Recognition of a cyanobacterial lysozyme by a nanobody

The nanobody in this study covers a largely helical surface on a lysozyme from Cyanophyceae, where acidic and small polar side chains lie among leucines and aromatic rings. All structures and binding outcomes described here are computed, not measured.

Target sequence: MGYGHTGTVKSGMKITEAQAEQRLKRELKKFEIAVENALKTSVNDNQFSALVSFTFNLGSDNLRRSTLLQLLNNGKTQQAADEFLKWNQAGRQVLKGLTFRRQAERALFLGEDWRPFRDDNG

Starting nanobody sequence: QVQLQESGGGLVEAGGSLRLSCLGSGLIAFLLKAGWFRQAPGKEREFVASIGKRDGSTNYADSVKGRFTISRDNAKNTVYLQMSSLKPEDTAVYYCAGLAYSLERVWGQGTQVTVSS

Folding the sequences together gives this model.
């Protein structure tokens, strides 16, 4: 699945493939920057990657207000890991796909091996 | 969408070296992490090495530390695994893997490395 589609190019504007890729890089970098700006403590690459995934999916405002971030910034790493699991709703409905993604984010955050987030039949 | 293609595998004598390459069809910069896994006959696929987006963010399995080096060249859109001091137990199919921002894992097709004694 690509990160861009025809909807990301403004009508009446012509840009090269290289320019479109550069714009996508900037968009993705925004989520990385948001995580970096929110952290007040050091994290390893797995923890960083999990937080970027969370922020990419849920937005930087949700990261900033989360109990997850508060706990992490206060050194409560295991409790922060469990907070991922709470972010599994769209509206007021728990979605199995979100639950699975949060579980994958938690596992990555805790240093477990890479796994697909769509392992949802168990 | 990033697709991954490995190259550089082959037959090598124990103590020798190989350099594996993993070329992306889309930008590897669109991956949170890239890495290498391997699978020997009759065994589960195991982690070998990874490289993240942050500077200095490499990780290695204990069995390869000091012998293998992962690196990335964004200009060539390629991830490398430099393997040195190869042993027969390193014989496996080596897979390049990437971790998307969604945490979906993308895989290459694999390249065979055979280390003879």
């Amino acid at each position: 699945m690509g990160y861009g589609h025809t909807g990301t190019v403004k009508s009446g504007m012509k840009i090269t493939e290289a320019q479109a890729e550069q714009r996508l890089k900037r968009e993705l970098k925004k989520f990385e920057i948001a995580v970096e700006n929110a952290l007040k403590t050091s994290v390893n690459d797995n923890q960083f990657s999990a937080l970027v995934s969370f922020t990419f999916n849920l937005g930087s405002d949700n990261l900033r207000r989360s109990t997850l971030l508060q706990l992490l910034n206060n050194g409560k790493t295991q409790q922060a890991a469990d907070e991922f699991l709470k972010w599994n709703q769209a509206g007021r409905q728990v979605l199995k796909g979100l639950t699975f993604r949060r579980q994958a984010e938690r596992a990555l955050f805790l240093g477990e091996d890479w796994r697909p987030f769509r392992d949802d039949n168990g | 969408q990033v697709q991954l293609q490995e190259s550089g595998g082959g037959l090598v004598e124990a103590g020798g070296s190989l350099r594996l390459s993993c070329l992306g069809s889309g930008l590897i910069a669109f991956l949170l992490k890239a890495g290498w896994f391997r699978q020997a006959p009759g065994k589960e696929r195991e982690f070998v090495a990874s490289i993240g987006k942050r500077d200095g963010s490499t990780n290695y399995a204990d069995s390869v530390k000091g012998r293998f080096t992962i690196s990335r060249d964004n200009a060539k859109n390629t991830v490398y695994l430099q393997m040195s001091s190869l042993k027969p137990e390193d014989t496996a199919v080596y897979y390049c893997a990437g971790l998307a921002y969604s945490l979906e894992r993308v895989w290459g097709q694999g390249t065979q490395v055979t280390v003879s004694s």

Residues are numbered sequentially along each chain, without an antibody numbering scheme. At the start, the binder's CDR1 loop reaches the target's Glu21 to Leu28, CDR2 meets the target's Glu32, Glu36 and Asp45, and CDR3 lies across the target's Val52, Ser53 and Ala104. Several binder residues also gather around target Trp114. Every mutation is in the binder, and each design is compared with the working design, the best found up to that point.

1. Lys33Arg + Leu103Lys. In CDR1, Lys33 forms a salt bridge with target Asp45, hydrogen-bonds to target Asn46 and rests on target Trp114. In CDR3, Leu103 lies against the target's Ser53, Ala104 and Glu105. Following these mutations, the binder is predicted to bind much more weakly. No reliable binding arrangement emerges. Burying a charge in place of leucine may be costly, though the bulkier arginine could also be responsible.

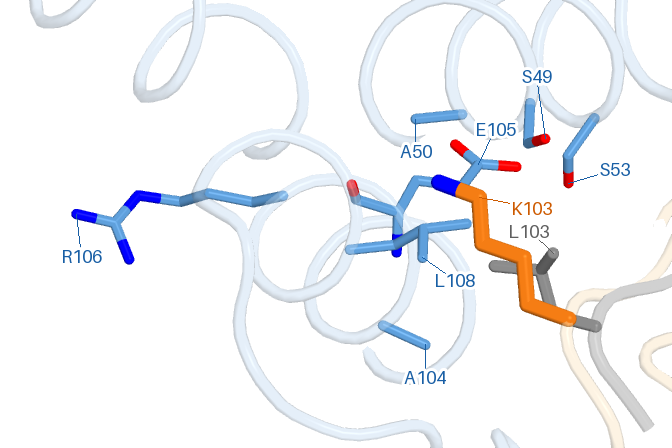
Leu103Lys, laid onto the earlier design's pose near target Ser53, Ala104 and Glu105, with the old side chain gray, the new one orange and target residues blue. Each close-up shows one of several predicted models, with close polar atoms joined by dashes; the text follows the consensus of the predictions, so the two can differ.

2. Arg54His + Ser102Thr. Arg54 in CDR2 pairs with target Glu36, hydrogen-bonds to the backbone of target Val43 and leans on target Phe48, while Ser102 in CDR3 grazes target Arg101. Swapping in this pair is expected to give a stronger binder. The pose shifts: His54 keeps the Phe48 contact and hydrogen-bonds to the target's Glu32, Ser49 and Asp45, although binder Lys33 loses its salt bridge. Thr102 remains peripheral, so the compact ring is the likelier contributor. This becomes the working design.

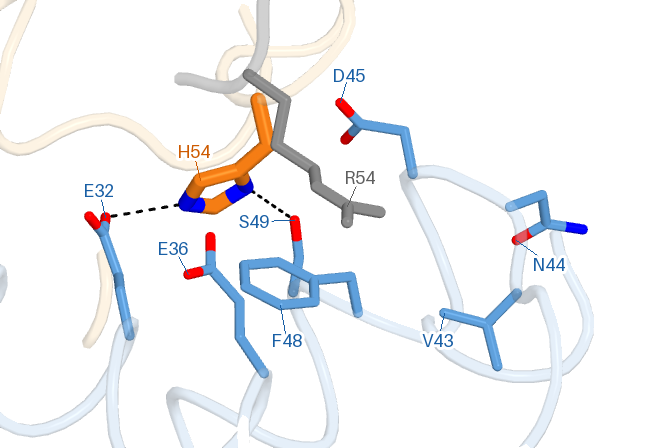
Arg54His, with target Glu32, Glu36, Asp45, Phe48 and Ser49.

3. Ala29Glu + Gly52Phe + Leu99Ile. Ala29 in CDR1 brushes target Lys25, Gly52 in CDR2 brushes target Asp45, and Leu99 in CDR3 contacts the target's Leu108 and Trp114. According to the prediction, the combination makes the binder worse at holding the target. Glu29 gains a salt bridge to target Lys25, Phe52 meets the target's Asp45 and Phe48, and Ile99 adds target Asp113. Binder His54, however, loses hydrogen bonds to the target's Glu32 and Asp45, which may offset these gains.

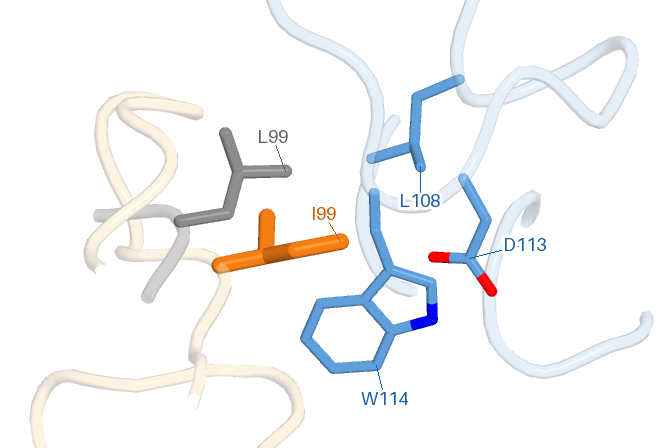
Leu99Ile, with target Leu108, Asp113 and Trp114.

4. Phe30Val + His54Gln. These changes replace the CDR1 ring lying on the target's Leu24 and Leu28 and the CDR2 ring beside the target's Glu32, Phe48 and Ser49. The predicted outcome for binding is a decline. Val30 trades target Leu24 for Lys25, and Gln54 only skims target Glu36. Both probably cover their patches less well than the rings do.

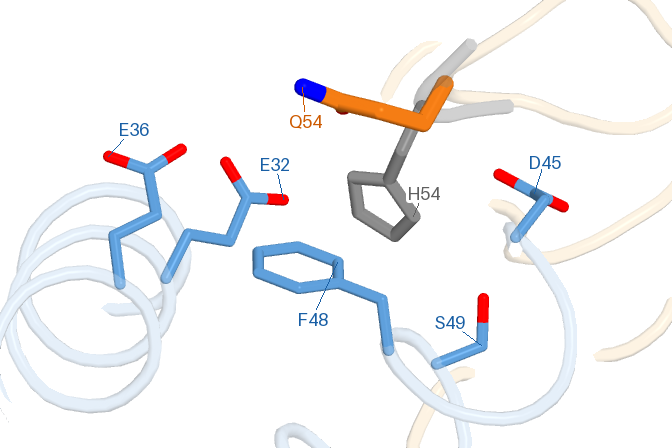
His54Gln, with target Glu32, Glu36, Phe48 and Ser49.

5. Leu32Asn + Gly52Leu. Leu32 in CDR1 rests on target Ser49, and Gly52 lies at the edge of target Asp45. Following these mutations, the modelled complex shows severely impaired binding. The binder finds no dependable pose. Position 32 may need a nonpolar side chain, but the leucine at 52 cannot be excluded as a cause.

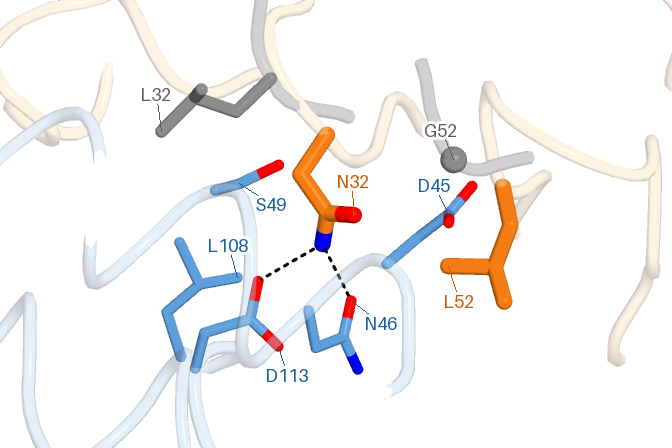
Leu32Asn + Gly52Leu, with target Asp45, Asn46 and Ser49.

6. Ser50Leu + Arg105Asn. Ser50 in CDR2 and Arg105 in CDR3 both touch target Trp114. With the two replaced, the binder is predicted to bind more weakly. Leu50 stays on the tryptophan, but Asn105 moves to target Arg118, and the shifted pose costs binder His54 its hydrogen bonds to the target's Glu32 and Ser49. A long arginine may lie along the indole ring better than a short amide can.

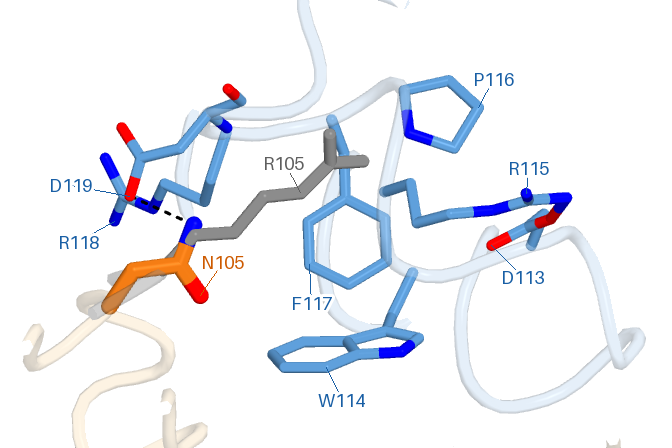
Arg105Asn, with target Trp114 and Arg118.

7. His54Asn + Arg105Ser. His54 sits among the target's Glu32, Asp45, Phe48 and Ser49, and Arg105 lies on target Trp114. Swapping in these shorter residues is expected to leave a far weaker binder. The pose moves, Asn54 retains only the target's Asp45 and Phe48, and Ser105 scarcely reaches the target. Thinning the interface at two separate sites plausibly explains the size of the loss.

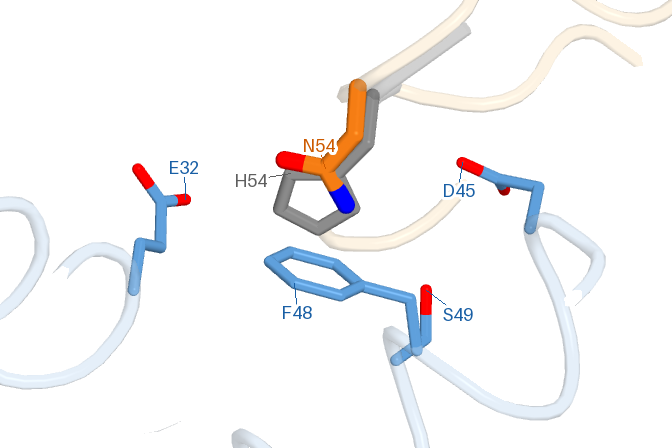
His54Asn, with target Glu32, Asp45, Phe48 and Ser49.

8. Lys33Gln + Leu103Ile. In the working design, Lys33 pairs with target Asp113 and still contacts the target's Asn46 and Trp114, while Leu103 covers the target's Ser53, Ala104 and Glu105. According to the prediction, these mutations make the binder worse at holding the target. The pose shifts, but Ile103 keeps the leucine's partners. Gln33 keeps its bond to target Asn46 and touches target Phe117, yet gives up the salt bridge and the tryptophan, making it the likelier cause.

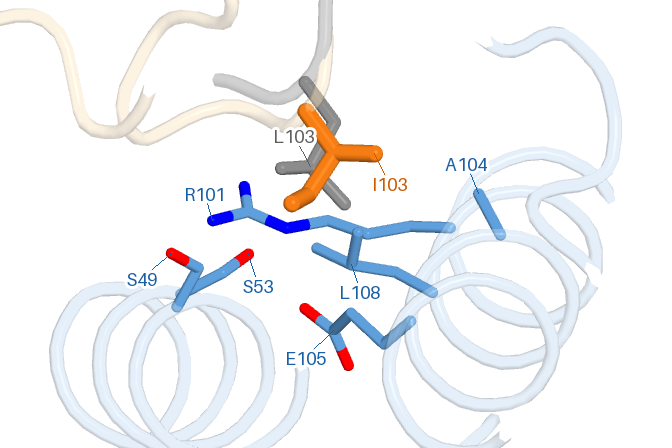
Leu103Ile, with target Ser53, Ala104 and Glu105.

9. Gly56Asp + Thr102Asn. Both positions are marginal, with Gly56 in CDR2 near target Asp45 and Thr102 near target Arg101. The computed outcome for binding is a decline. Asp56 makes no lasting contact, Asn102 stays peripheral, and binder His54 loses its bond to target Glu32. The contacts explain little, although an added acid near target Asp45 may be repelled.

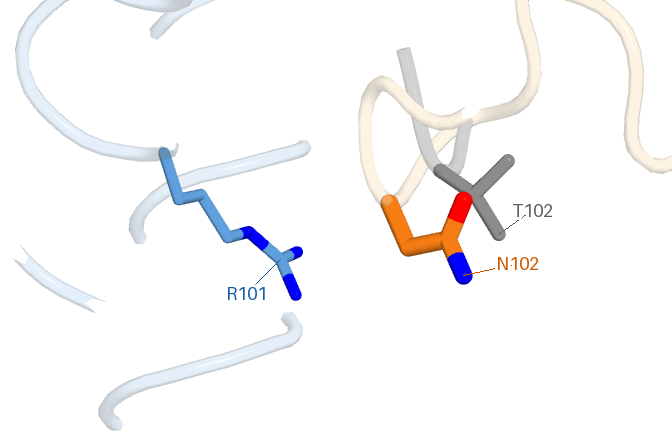
Thr102Asn, with target Arg101.

10. Gly52Arg + Ser57Tyr. Both small CDR2 residues lightly touch target Asp45. Following these mutations, the complex is predicted to show greatly impaired binding. Arg52 forms a salt bridge with that aspartate and meets target Phe48, but Tyr57 finds no steady partner. The binder shifts, and its His54 lets go of the target's Asp45 and Ser49. The new charge pair apparently cannot compensate for the rearrangement.

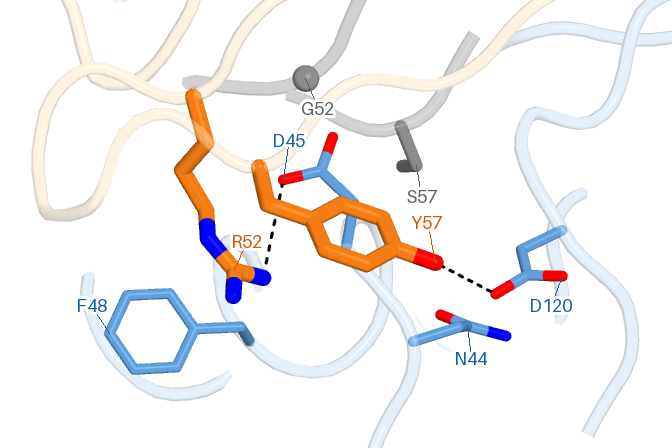
Gly52Arg + Ser57Tyr, with target Asn44, Asp45 and Phe48.

11. Gly56His + Leu103Ala. Gly56 borders target Asp45, and Leu103 spans the target's Ser53, Ala104 and Glu105. Following these mutations, the binder is expected to bind more weakly. His56 has no stable contact, Ala103 reaches only target Ala104, and binder His54 loses hydrogen bonds. Alanine probably leaves the site underfilled, though losing the flexible glycine may also matter.

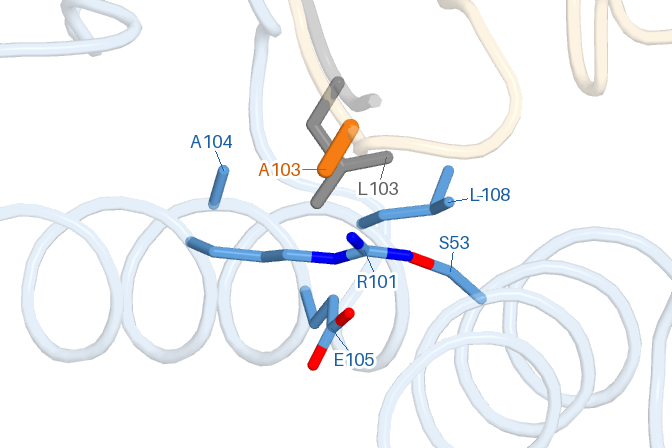
Leu103Ala, with target Ser53, Ala104 and Glu105.

12. Ala29Ser + Ser57Leu + Tyr101Glu. Ala29 and Ser57 only graze the target. Tyr101 in CDR3 lies on target Leu28 and makes backbone hydrogen bonds with the target's Ser53 and Arg101. Swapping in all three is predicted to leave a far weaker binder. No credible pose remains. The main suspect is Glu101, which would replace an aromatic ring with a negative charge near target Glu32.

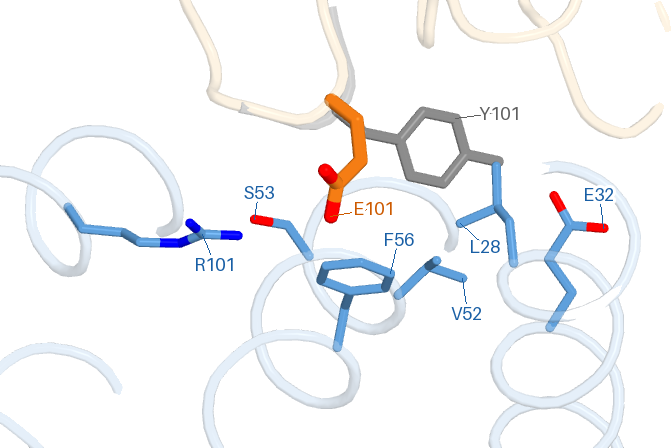
Tyr101Glu, with target Leu28, Glu32, Val52, Ser53 and Arg101.

13. Leu32Phe + Asp55Leu. Leu32 touches target Ser49. Asp55 in CDR2 makes a backbone hydrogen bond with target Asp45, while holding a like charge close to it. According to the prediction, this pair makes the binder better at holding the target. Phe32 extends over the target's Ser49, Val52 and Ser53. Leu55 keeps the backbone bond and adds target Asn44, and binder Gly56 and Ser57 now hydrogen-bond to target Asp45 too. Relief of repulsion and fuller packing may both contribute. Binder His54 loses its bonds to the target's Glu32 and Ser49, so these seem dispensable. This becomes the working design.

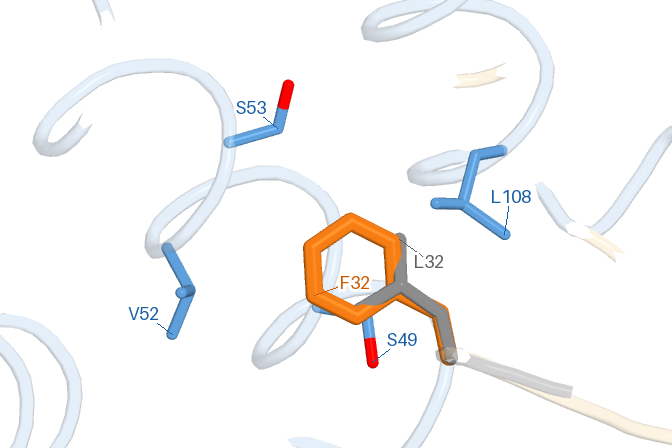
Leu32Phe, with target Ser49, Val52 and Ser53.

14. Lys33Ala + Leu55Asp. These changes remove the lysine contacting the target's Asn46, Asp113 and Trp114, and the leucine on the target's Asn44 and Asp45. The predicted outcome for binding is a steep decline. No pose can be assigned with confidence. Restored repulsion probably contributes, but earlier designs dock with Asp55, which suggests that losing the lysine matters as well.

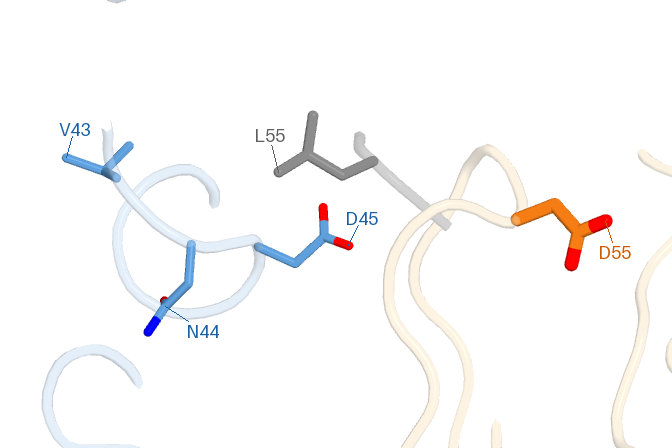
Leu55Asp, laid onto the earlier design's pose, with target Val43, Asn44 and Asp45.

15. Lys33Glu + Leu99Ile + Leu103Phe. Lys33 pairs with target Asp113, Leu99 touches target Leu108, and Leu103 rests on the target's Ala104 and Glu105. Following these mutations, the modelled complex shows severely impaired binding. In a shifted pose, Ile99 moves to target Trp114, Phe103 adds the target's Leu108 and Trp114, and Glu33 has no steady partner. Charge reversal near the target's aspartates is the most plausible cause.

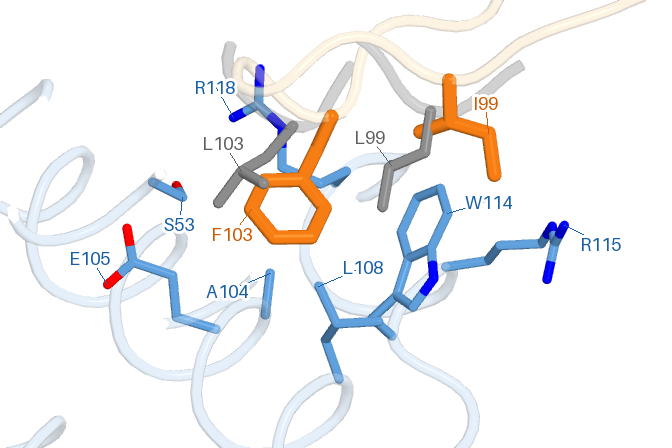
Leu103Phe + Leu99Ile, with target Ala104, Glu105, Leu108 and Trp114.

16. Phe32Gln + Arg105Ile. Phe32 covers the target's Ser49, Val52 and Ser53, while Arg105 lies on the target's Trp114 and Phe117 and hydrogen-bonds to the tryptophan's backbone. With both replaced, the binder is predicted to bind much more weakly. Gln32 gains a hydrogen bond but touches only target Ser49, and Ile105 moves to target Pro116. As the pose shifts, binder Lys33 and framework Phe37 also leave target Trp114. The lost packing probably outweighs the new bond.

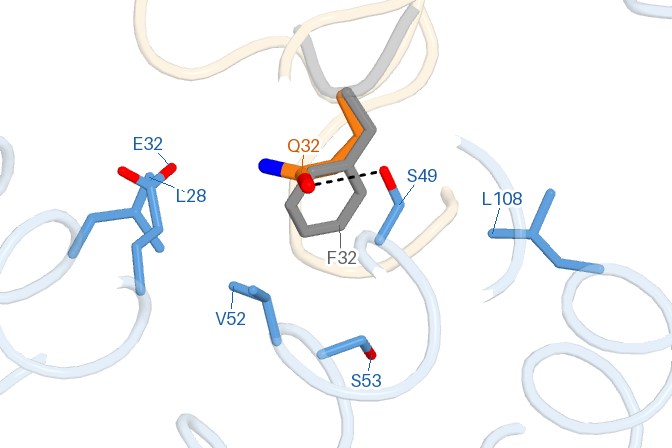
Phe32Gln, with target Ser49, Val52 and Ser53.

17. Gly52Pro + Leu55Ile. Gly52 skims target Asp45, and Leu55 lies on the target's Asn44 and Asp45. Swapping in this pair is expected to leave a weaker binder. Pro52 settles on target Asp45 and Ile55 adds the target's Val43 and Phe48, but the pose changes and binder Phe30 leaves the target's Leu24 and Lys25. These conformationally restrictive residues may reshape CDR2 at the expense of CDR1.

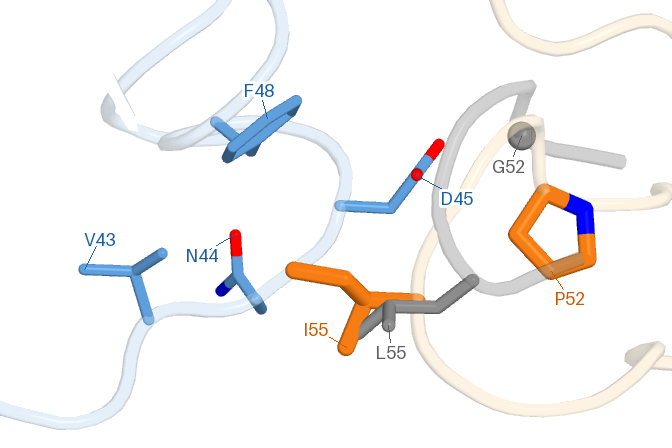
Leu55Ile + Gly52Pro, with target Val43, Asn44, Asp45 and Phe48.

18. Ala29Glu + Gly52Phe + Leu103Phe. Ala29 has no steady contact, Gly52 grazes target Asp45, and Leu103 rests on the target's Ala104 and Glu105. According to the prediction, the combination makes the binder better at holding the target. Glu29 forms a salt bridge with target Lys25, Phe52 lies on the target's Asp45 and Asn46, and Phe103 extends to target Leu108. The pose adjusts, with binder Phe32 trading the target's Val52 and Ser53 for Leu108. Charge pairing and wider aromatic coverage may both help. All three mutations also occur in designs 3 or 15, there alongside Leu99Ile and in other backgrounds, so their value appears to depend on context. This becomes the working design.

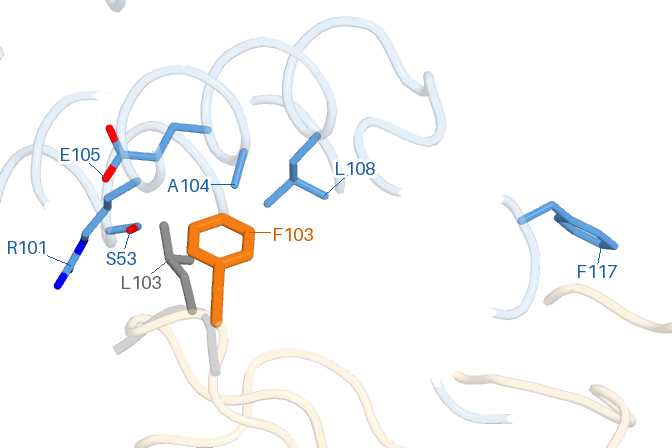
Leu103Phe, with target Ala104, Glu105 and Leu108.

Design 18 is the best overall, with a confidently modelled interface and predicted binding far better than at the start. It carries Ala29Glu + Leu32Phe + Gly52Phe + Arg54His + Asp55Leu + Ser102Thr + Leu103Phe.

Final sequence: QVQLQESGGGLVEAGGSLRLSCLGSGLIEFLFKAGWFRQAPGKEREFVASIFKHLGSTNYADSVKGRFTISRDNAKNTVYLQMSSLKPEDTAVYYCAGLAYTFERVWGQGTQVTVSS

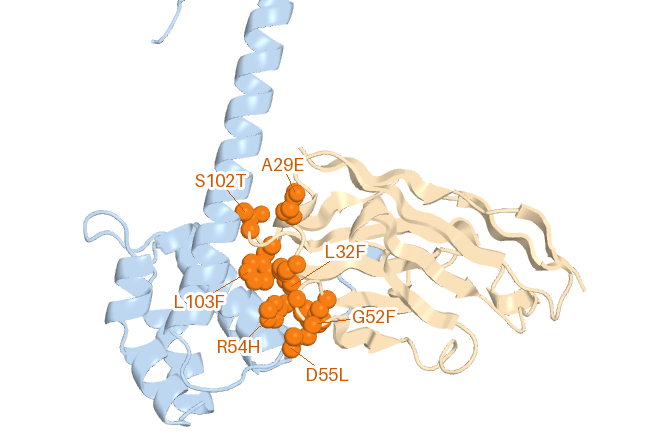
The final complex, with the target pale blue, the binder pale orange and side chains that differ from the start as orange spheres.

The predictions favor broad nonpolar coverage of this target's helices. Binder Leu27 and Phe30 cover the patch around target Leu24, Tyr101 lies across the target's Leu28, Val52 and Ser53, and phenylalanines at binder positions 32 and 103 meet at target Leu108. Around target Asp45, the favored CDR2 is uncharged, with Phe52 and Leu55 for packing, small Gly56 and Ser57 for hydrogen bonds, and His54 against target Phe48. Charges suit places with an opposite partner, as with binder Glu29 at target Lys25 and binder Lys53 at target Glu32.

The predictions also favor keeping binder Lys33, Leu99 and Arg105. None is prominent in the final interface, but every design replacing one fares worse. They disfavor acids near target Asp45, polar residues at binder position 32, and shrinking or charging the side chains at 30, 101 and 103. Because the mutations always come in groups, these preferences remain inferences about combinations.